Redesigning a nanobody against rhamnulose-1-phosphate aldolase

Target, rhamnulose-1-phosphate aldolase from Actinobaculum suis (possibly one domain of it): MGAAGARLDHLAAVEAGAGNISVACKKQPEGVEEIFPVVGELELPVAVPELAGWTVFVTGSGCRLREIKDRPKEIVSVVIPDATGRRAVWRRAPQATFTKPTSEFNSHLGVHADQVARRKVEHHVLVHGQPPYLTLLSHLPELSNDKAYNEAIFRWEAETIIQVPTGVKFLPFMIPGGEELGQANIAGLREHTMTIWAKHGLMVRSDISPMDAVDKVEYLEAGATYYYRHRLLGENAGGGLTKEELRGVVTAFNIDTTLV

Starting binder, a nanobody: QVQLQESGGGLVQPGGSLRLSCAASGFRFYSVIFRWYRQAPGEEREFVAFIKWFRFRTNYADSVKGRFTISRDNGKNTLYLQMNSLKPEDTAVYFCVASHETTPPSWGQGTQVTVSS

Computed backbone of the complex, before any changes:
């Protein structure tokens, strides 16, 4: 089973709220050839020579992440880009039910390539998901910018600014799977660990695991949920963390942030 | 700048134990991820363990799980790797590595661990 099996187990632990997942590894985990024996070839949606020879685990198109827990070999495949970064060896389990990687694979590859080149990391994780409250808030015109969106969601849980000190980058609506979204997403994830894809969802990155990436989403989704429910109480309800209270948390934990 | 100083390496017999230390400074406390990597002669670097300093989250490579324990001492800003039931295949230079999610990692100079009869 080996390290590839451990990667699949990690992906299976991230089932709710996630749309697609990829994990880029500089060193190929043991057991990849045993678990993914069906060898083919794939033309990549973007050129990623920075990932040449890397092992990229990625969820398949039309697959639901809740199924990874029970059927990881049916959902996940392995992509190993060649030296040009335009083509790849594509490894699947015999049980695979999909015919291509996620429709967001251009965004996944672009971010992995940029992050490994810029930050020299040897392991990188991306999660795309559509959490309902973060997505709902992205429809609100008054929150359609970095400042307003972050102010709305960081006021409702004291630890969120500790866990996600970069805040989120708000991306205006762009066509799913498109080049414009892919480029904006790469740029947004340079200084932030999460981008909001307006009226669509989000992408979050982690240097350690899919579970760590989802933990960040959960903190922010809780804030979005409280913001929404607080708004239902009416304009005079008041409450939420003040800027002074947030600064107190920032000071107490020595957080490097621009959010306050 | 993050500064890392490993210590505690040495020669040990199979089945023995060692504790590596990494004295660290210049990191942002809650956002830092510390890792141990190792590299045997002629091999590529291999992940060993990580700790997310805030919220004490850890994980291990399968080859060391149950034998190695990563830990920290906040008062001394020190990372530890307790290595038990050592095997000849654990022989390597062990590196302490620190990173924040928006910057490249900082690497220590490494400490040699040799497991030999």
């Amino acid at each position: 089973m080996g390290a590839a099996g451990a990667r699949l187990d990690h992906l299976a632990a991230v089932e709710a709220g996630a749309g697609n997942i990829s994990v880029a590894c500089k060193k190929q985990p043991e057991g990849v050839e045993e678990i993914f024996p069906v060898v083919g070839e794939l033309e990549l949606p973007v050129a990623v020579p920075e990932l040449a020879g890397w092992t990229v685990f990625v969820t398949g198109s039309g697959c639901r992440l809740r199924e990874i827990k029970d059927r990881p070999k049916e959902i996940v495949s392995v992509v190993i880009p060649d030296a040009t970064g335009r083509r790849a060896v594509w490894r699947r389990a015999p049980q695979a039910t999909f015919t291509k990687p996620t429709s967001e694979f251009n965004s996944h590859l672009g971010v992995h390539a940029d992050q490994v080149a810029r930050r020299k990391v040897e392991h990188h994780v991306l999660v795309h998901g559509q959490p309902p409250y973060l997505t709902l808030l992205s429809h609100l015109p008054e929150l359609s910018n970095d400042k307003a969106y972050n102010e709305a969601i960081f006021r409702w849980e004291a630890e969120t600014i500790i866990q996600v000190p970069t805040g989120v980058k708000f991306l205006p609506f762009m066509i799913p799977g498109g080049e414009e979204l892919g480029q904006a997403n790469i740029a947004g994830l340079r200084e932030h660990t999460m981008t909001i894809w307006a009226k669509h969802g989000l992408m979050v990155r982690s240097d350690i695991s899919p579970m760590d990436a989802v933990d960040k989403v959960e903190y922010l989704e809780a804030g979005a949920t409280y913001y929404y429910r607080h708004r239902l109480l009416g304009e005079n309800a008041g409450g939420g963390l003040t800027k002074e209270e947030l600064r107190g948390v920032v000071t107490a934990f020595n957080i490097d942030t621009t959010l306050v | 700048q993050v500064q890392l100083q490993e210590s505690g390496g040495g020669l040990v017999q199979p089945g023995g134990s060692l504790r590596l230390s990494c004295a660290a400074s210049g990191f942002r406390f809650y956002s830092v991820i510390f890792r141990w990597y190792r590299q045997a002669p002629g091999e590529e670097r291999e992940f060993v363990a990580f700790i997310k300093w805030f919220r004490f989250r850890t994980n291990y490579a399968d080859s060391v799980k149950g034998r190695f324990t990563i830990s920290r001492d906040n008062g001394k800003n020190t990372l530890y790797l307790q290595m038990n039931s050592l095997k000849p295949e654990d022989t390597a230079v062990y590196f302490c590595v620190a990173s924040h999610e928006t910057t490249p990692p900082s690497w220590g100079q490494g400490t040699q661990v040799t497991v030999s009869s």

Binder residues are counted straight along the chain, not in an antibody scheme. All structures and binding outcomes here are computed; none is measured.

The site on the target mixes greasy and charged residues. I162 and F253 offer hydrophobic surface near the acid E159, with N254, I255 and D256 alongside. I208 is another greasy spot, close to D207, D212 and K216. R119, K120 and V121 form a further patch. In the starting model, binder F54 packs on I162, Q163 and F253, while I33 and F50 cover I208. Binder K52 pairs with D212, R55 with E159, R28 with D256, and E101 with K216. Each variant below is compared with the baseline, the best design so far.

1. The predicted effect of F50Y, F54Y, R57K and P104W together on binding is negative, so the baseline stays. Before the change, F50 packs on target I208, F54 on I162, Q163 and F253, and P104 on R119, while R57 forms a salt bridge with D215. The variant's model is too uncertain to read new contacts from, so the loss cannot be pinned on any one mutation.

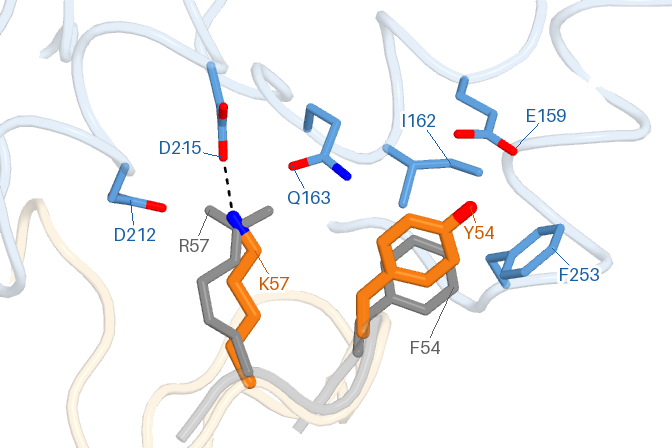
F54Y and R57K near target residues E159, I162, Q163, D212, D215 and F253, with the old side chains gray, the new ones orange and the target blue. Here and below, any dashes link polar atoms that lie close in one sampled model; a bond that most other predictions lack is treated as absent in the text.

2. The S31T, F54Y variant should, by prediction, bind the target more tightly than the baseline, and it becomes the new baseline. S31 has no steady contact; T31 packs on target I255. Y54 keeps the packing of F54 on I162, Q163 and F253, and adds packing and a hydrogen bond to E159. Binder W53 also gains contacts with I162 and P165. A likely reason is that tyrosine's hydroxyl suits the acid while its ring still suits the greasy surface.

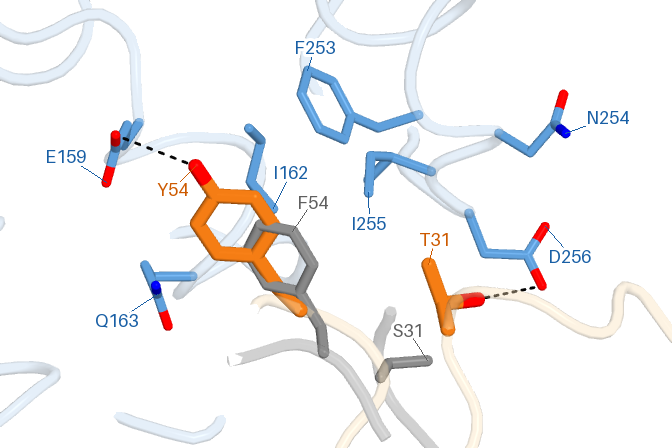
F54Y and S31T near target residues E159, I162, Q163, F253, N254, I255 and D256.

3. Predicted binding after R28K, S99D and P105L is stronger, and all three mutations join the baseline. S99 touches nothing steadily, whereas D99 forms a salt bridge with target R119, despite sitting close to the like-charged D207. P105 only grazes R119 and K120; L105 packs on V121 and shares a backbone-to-backbone hydrogen bond with R119. K28 gives up R28's hydrogen bond to the backbone of N254. The new charge pairing at R119 plausibly outweighs that loss.

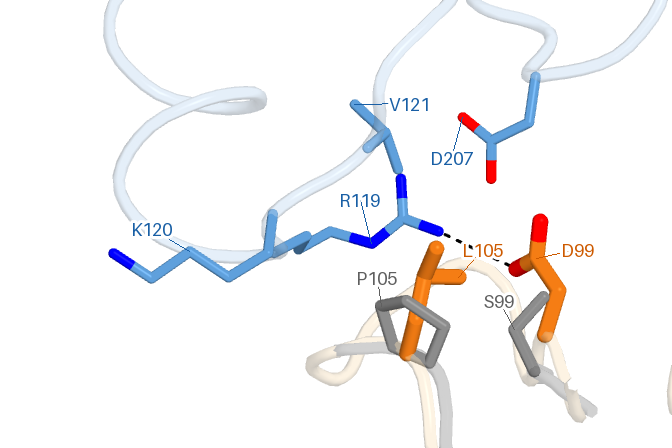
P105L and S99D near target residues R119, K120, V121 and D207.

4. The predicted effect of I33F, Y54F, T103F and L105M on binding is negative, and the baseline stays. F33 still packs on target I208, and M105 keeps L105's contacts with R119 and V121. F54 still packs on E159, I162 and F253 but loses the hydrogen bond to E159. F103 loses the backbone hydrogen bond T103 makes to R119. One plausible contributor is phenylalanine's missing hydroxyl at position 54.

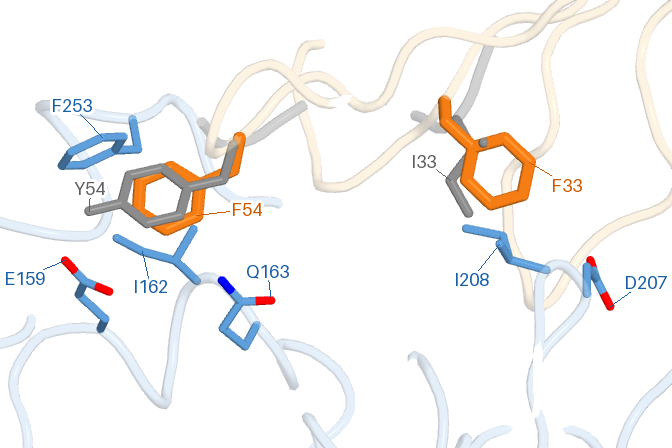
Y54F and I33F near target residues E159, I162, Q163, D207, I208 and F253.

5. The T103Y, P104Y variant should, by prediction, bind the target less tightly than the baseline, which stays. Y103 keeps the backbone hydrogen bond to target R119, and Y104 spreads P104's packing on R119 to R118 and K120. K28 gains contacts with N254 and I255, while W53 loses its contacts with I162 and P165. On balance, these contacts do not explain the weaker result.

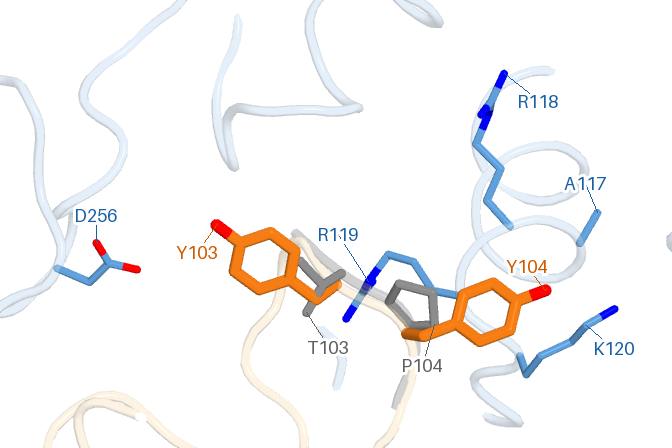
P104Y and T103Y near target residues A117, R118, R119, K120 and D256.

6. Predicted binding after T31P and F50M is about the same, and the baseline is kept. T31 hydrogen-bonds to the backbone of target D256; P31 makes no steady contact. M50 packs on I208 just as F50 does. Both side chains at position 50 are hydrophobic, which may be why I208 accepts either.

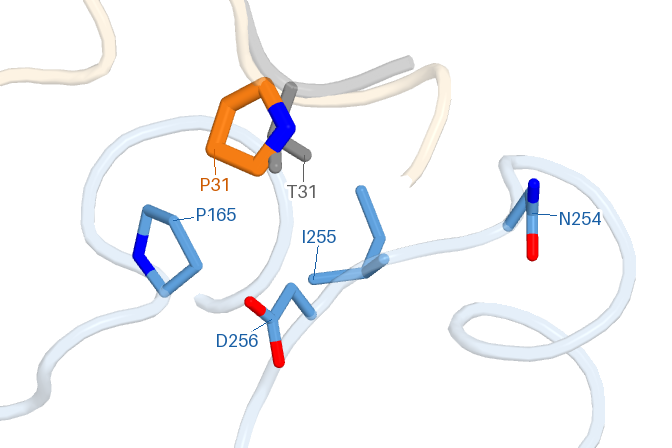
T31P near target residues P165, N254, I255 and D256.

7. The predicted effect of K52H and T102Q on binding is negative, and the baseline stays. K52 packs on target I208 and forms a salt bridge with D212, though it also sits near the like-charged K216. H52 only brushes I208 and D212. Q102 trades T102's packing on E191 for packing on T166 and hydrogen bonds to R118 and R205. Those gains do not rescue the variant, perhaps because histidine is usually a weaker positive partner for D212.

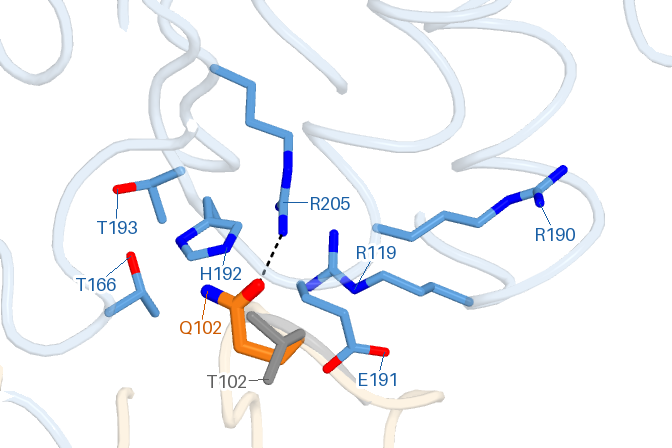
T102Q near target residues R119, T166, R190, E191, H192, T193 and R205.

8. The K52H, E101D, T103R variant should, by prediction, bind the target less tightly than the baseline, which stays. H52 again loses the salt bridge with target D212. E101 pairs with K216 and packs on T193; D101 drops both, pairs with R205 instead and comes close to the like-charged D207. Its backbone hydrogen bonds to R119 and R205 survive, as does that of R103 to R119. Aspartate's shorter side chain may suit K216 less well, but K52H could equally account for the loss.

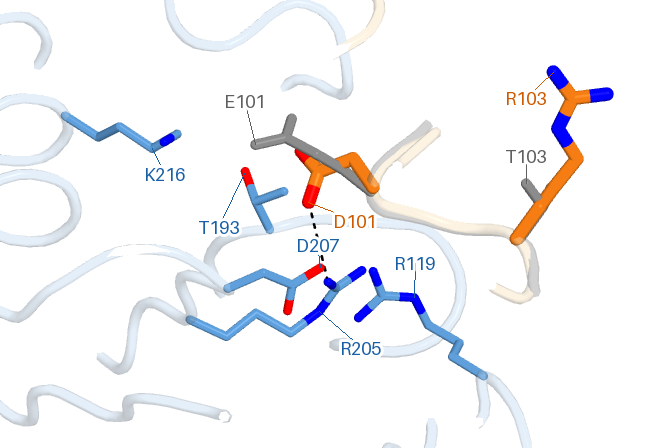
E101D and T103R near target residues R119, T193, R205, D207 and K216.

9. Predicted binding after F29N, Y30T, E101Q and T103W is about the same, and the baseline is kept. Q101 replaces E101's salt bridge with target K216 by a hydrogen bond and keeps the backbone bonds to R119 and R205. T30 gains packing on F253, which Y30 lacks here. N29, like F29, makes only light contact, and W103 loses the backbone bond to R119. Glutamine is uncharged but still polar, so it may partly stand in for glutamate.

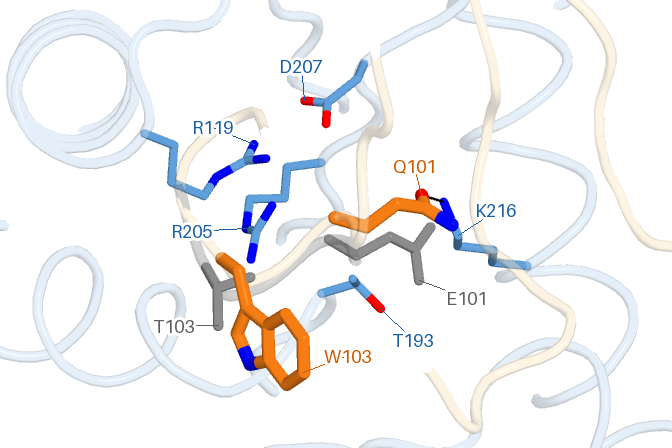
E101Q and T103W near target residues R119, T193, R205, D207 and K216.

10. The predicted effect of W53G, R55P, R57Y and T103K on binding is positive, and all four mutations join the baseline. G53 gives up W53's contacts with target I162 and P165, and P55 gives up R55's salt bridge with E159. Y57 only grazes I208, and K103 keeps the backbone hydrogen bond to R119. Elsewhere, K28 now packs on N254 and D256, and Y30 on F253. These gains may help, but they do not clearly explain the improvement.

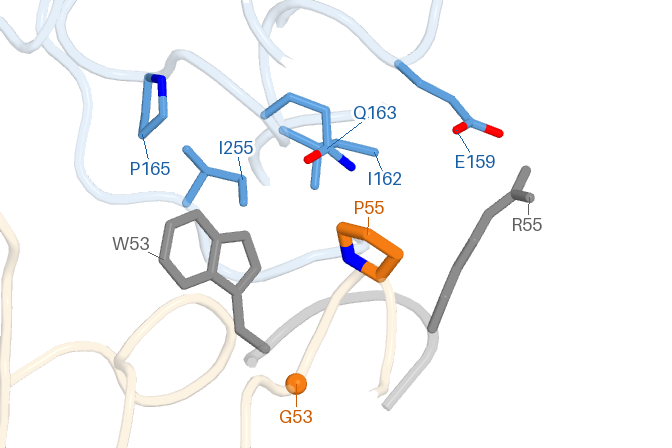
W53G and R55P near target residues E159, I162, Q163, P165 and I255.

11. The T31K, L105P variant should, by prediction, bind the target less tightly than the baseline, which stays. K31 packs on target Q163 and P165, where T31 makes only light contact with I162 and I255. P105 still packs on R119 and V121 but loses L105's backbone hydrogen bond with R119, and K103 loses its own. Proline has no backbone N–H to offer, a plausible reason for the loss.

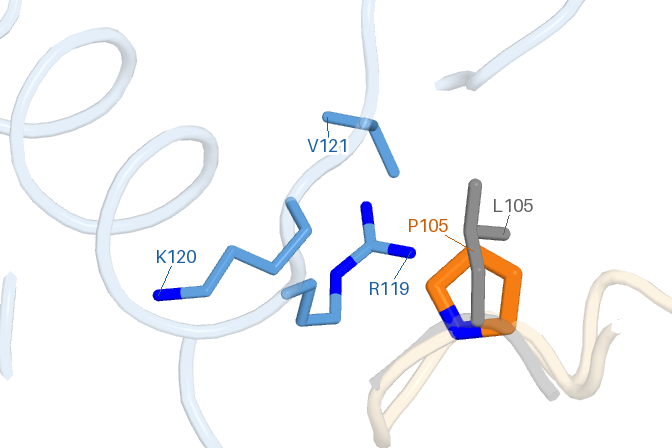
L105P near target residues R119, K120 and V121.

12. Predicted binding after Y30S, I33L, D99N and L105P is weaker, and the baseline stays. N99 loses D99's salt bridge with target R119, and P105 again lacks the backbone bond there. S30 swaps Y30's packing on F253 for hydrogen bonds to the backbone of F253 and N254, while L33 still packs on I208. Asparagine carries no charge to pair with R119, which may contribute.

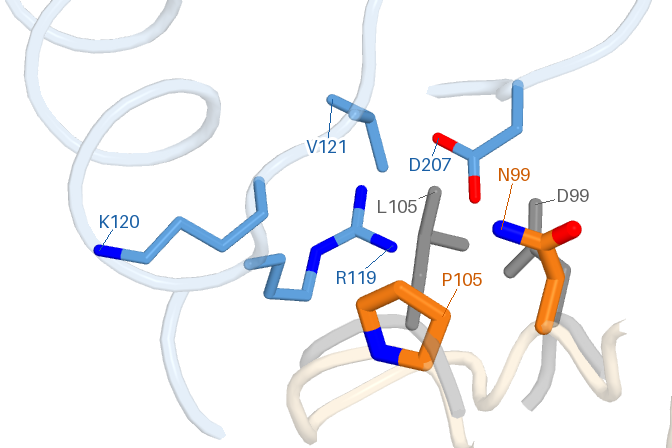
L105P and D99N near target residues R119, K120, V121 and D207.

13. The predicted effect of T31V, Y54Q, D99Y and L105I on binding is strongly negative, and the baseline stays. Y54 packs on target E159, I162, Q163 and F253 and hydrogen-bonds to E159; D99 pairs with R119; L105 binds R119's backbone and packs on K120 and V121. No trustworthy contacts can be read for the replacements. Losing the aromatic ring at 54 and the negative charge at 99 may both hurt, but their shares cannot be separated.

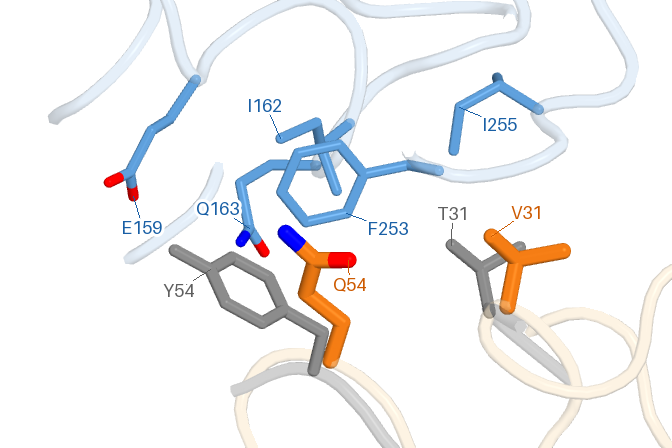
Y54Q and T31V, laid onto the earlier design's pose, near target residues E159, I162, Q163, F253 and I255.

14. The Y30M, I33T, K52L, L105I variant should, by prediction, bind the target less tightly than the baseline, which stays. M30 still packs on target F253, T33 on I208, and I105 keeps all of L105's contacts. L52 packs on I208 but loses K52's salt bridge with D212. Leucine's lack of charge opposite that acid is a likely contributor.

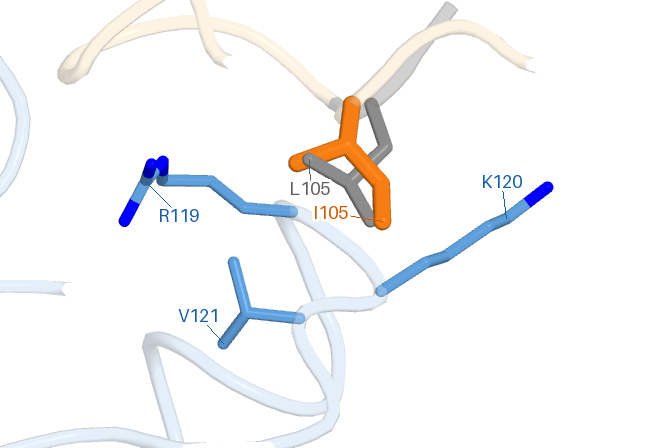
L105I near target residues R119, K120 and V121.

15. Predicted binding after Y30S, F34M, R35Y and F56K is stronger, and all four mutations join the baseline. S30 only grazes target F253 and N254, where Y30 packs on F253. Y35 loses R35's hydrogen bond to the backbone of D207. Positions 34 and 56 make no steady contact before or after. Meanwhile K52 gains a hydrogen bond to Q163, and so does the backbone of Y54. These polar gains may offset the losses, though no single mutation can take the credit.

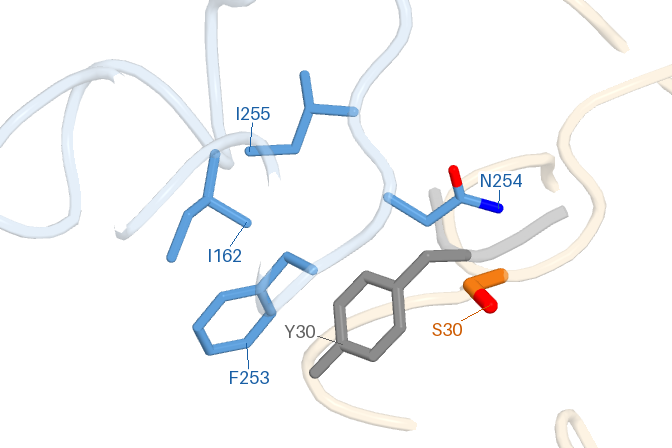
Y30S near target residues I162, F253, N254 and I255.

This last variant is the overall best, with a large predicted improvement over the start.

Final binder: QVQLQESGGGLVQPGGSLRLSCAASGFKFSTVIMYWYRQAPGEEREFVAFIKGYPKYTNYADSVKGRFTISRDNGKNTLYLQMNSLKPEDTAVYFCVADHETKPLSWGQGTQVTVSS

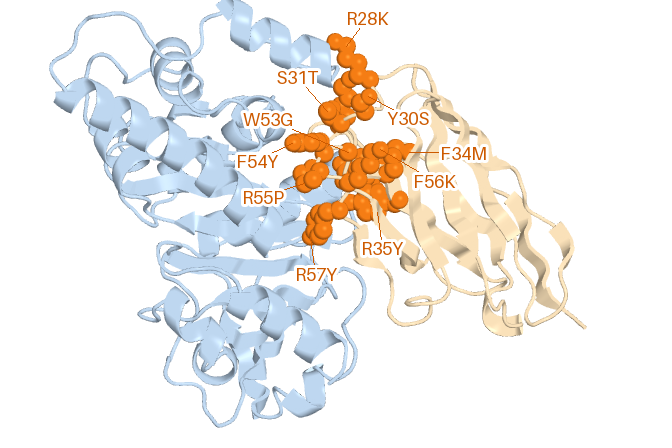
The whole final complex, with the target pale blue, the binder pale orange and the side chains that differ from the start shown as orange spheres.

What does this target want from a binder? The predictions favor a tyrosine at position 54, whose ring covers I162 and F253 while its hydroxyl can serve E159. They favor a lysine at 52 to pair with D212: histidine and leucine there appear only in weaker variants, always with other mutations. An aspartate at 99 suits R119, and asparagine and tyrosine there also come only in weaker company.

At 105, leucine is the safest choice. Proline costs the backbone bond with R119, while methionine and isoleucine keep the modelled contacts, so their part in weaker variants is unproven. At 101, glutamate serves K216; glutamine appears in a variant predicted to be level, so the full charge may not be essential. I208 wants hydrophobic cover from positions 33 and 50, and methionine at 50 seems tolerable.

Other positions look more forgiving. The contacts of W53 and R55 can go in a variant predicted to be stronger, and serine at 30 appears in both a weaker and a stronger one. The main things to avoid are losing the charges at 52 and 99, and placing proline at 105. Since most mutations arrive in groups, these are leanings rather than rules.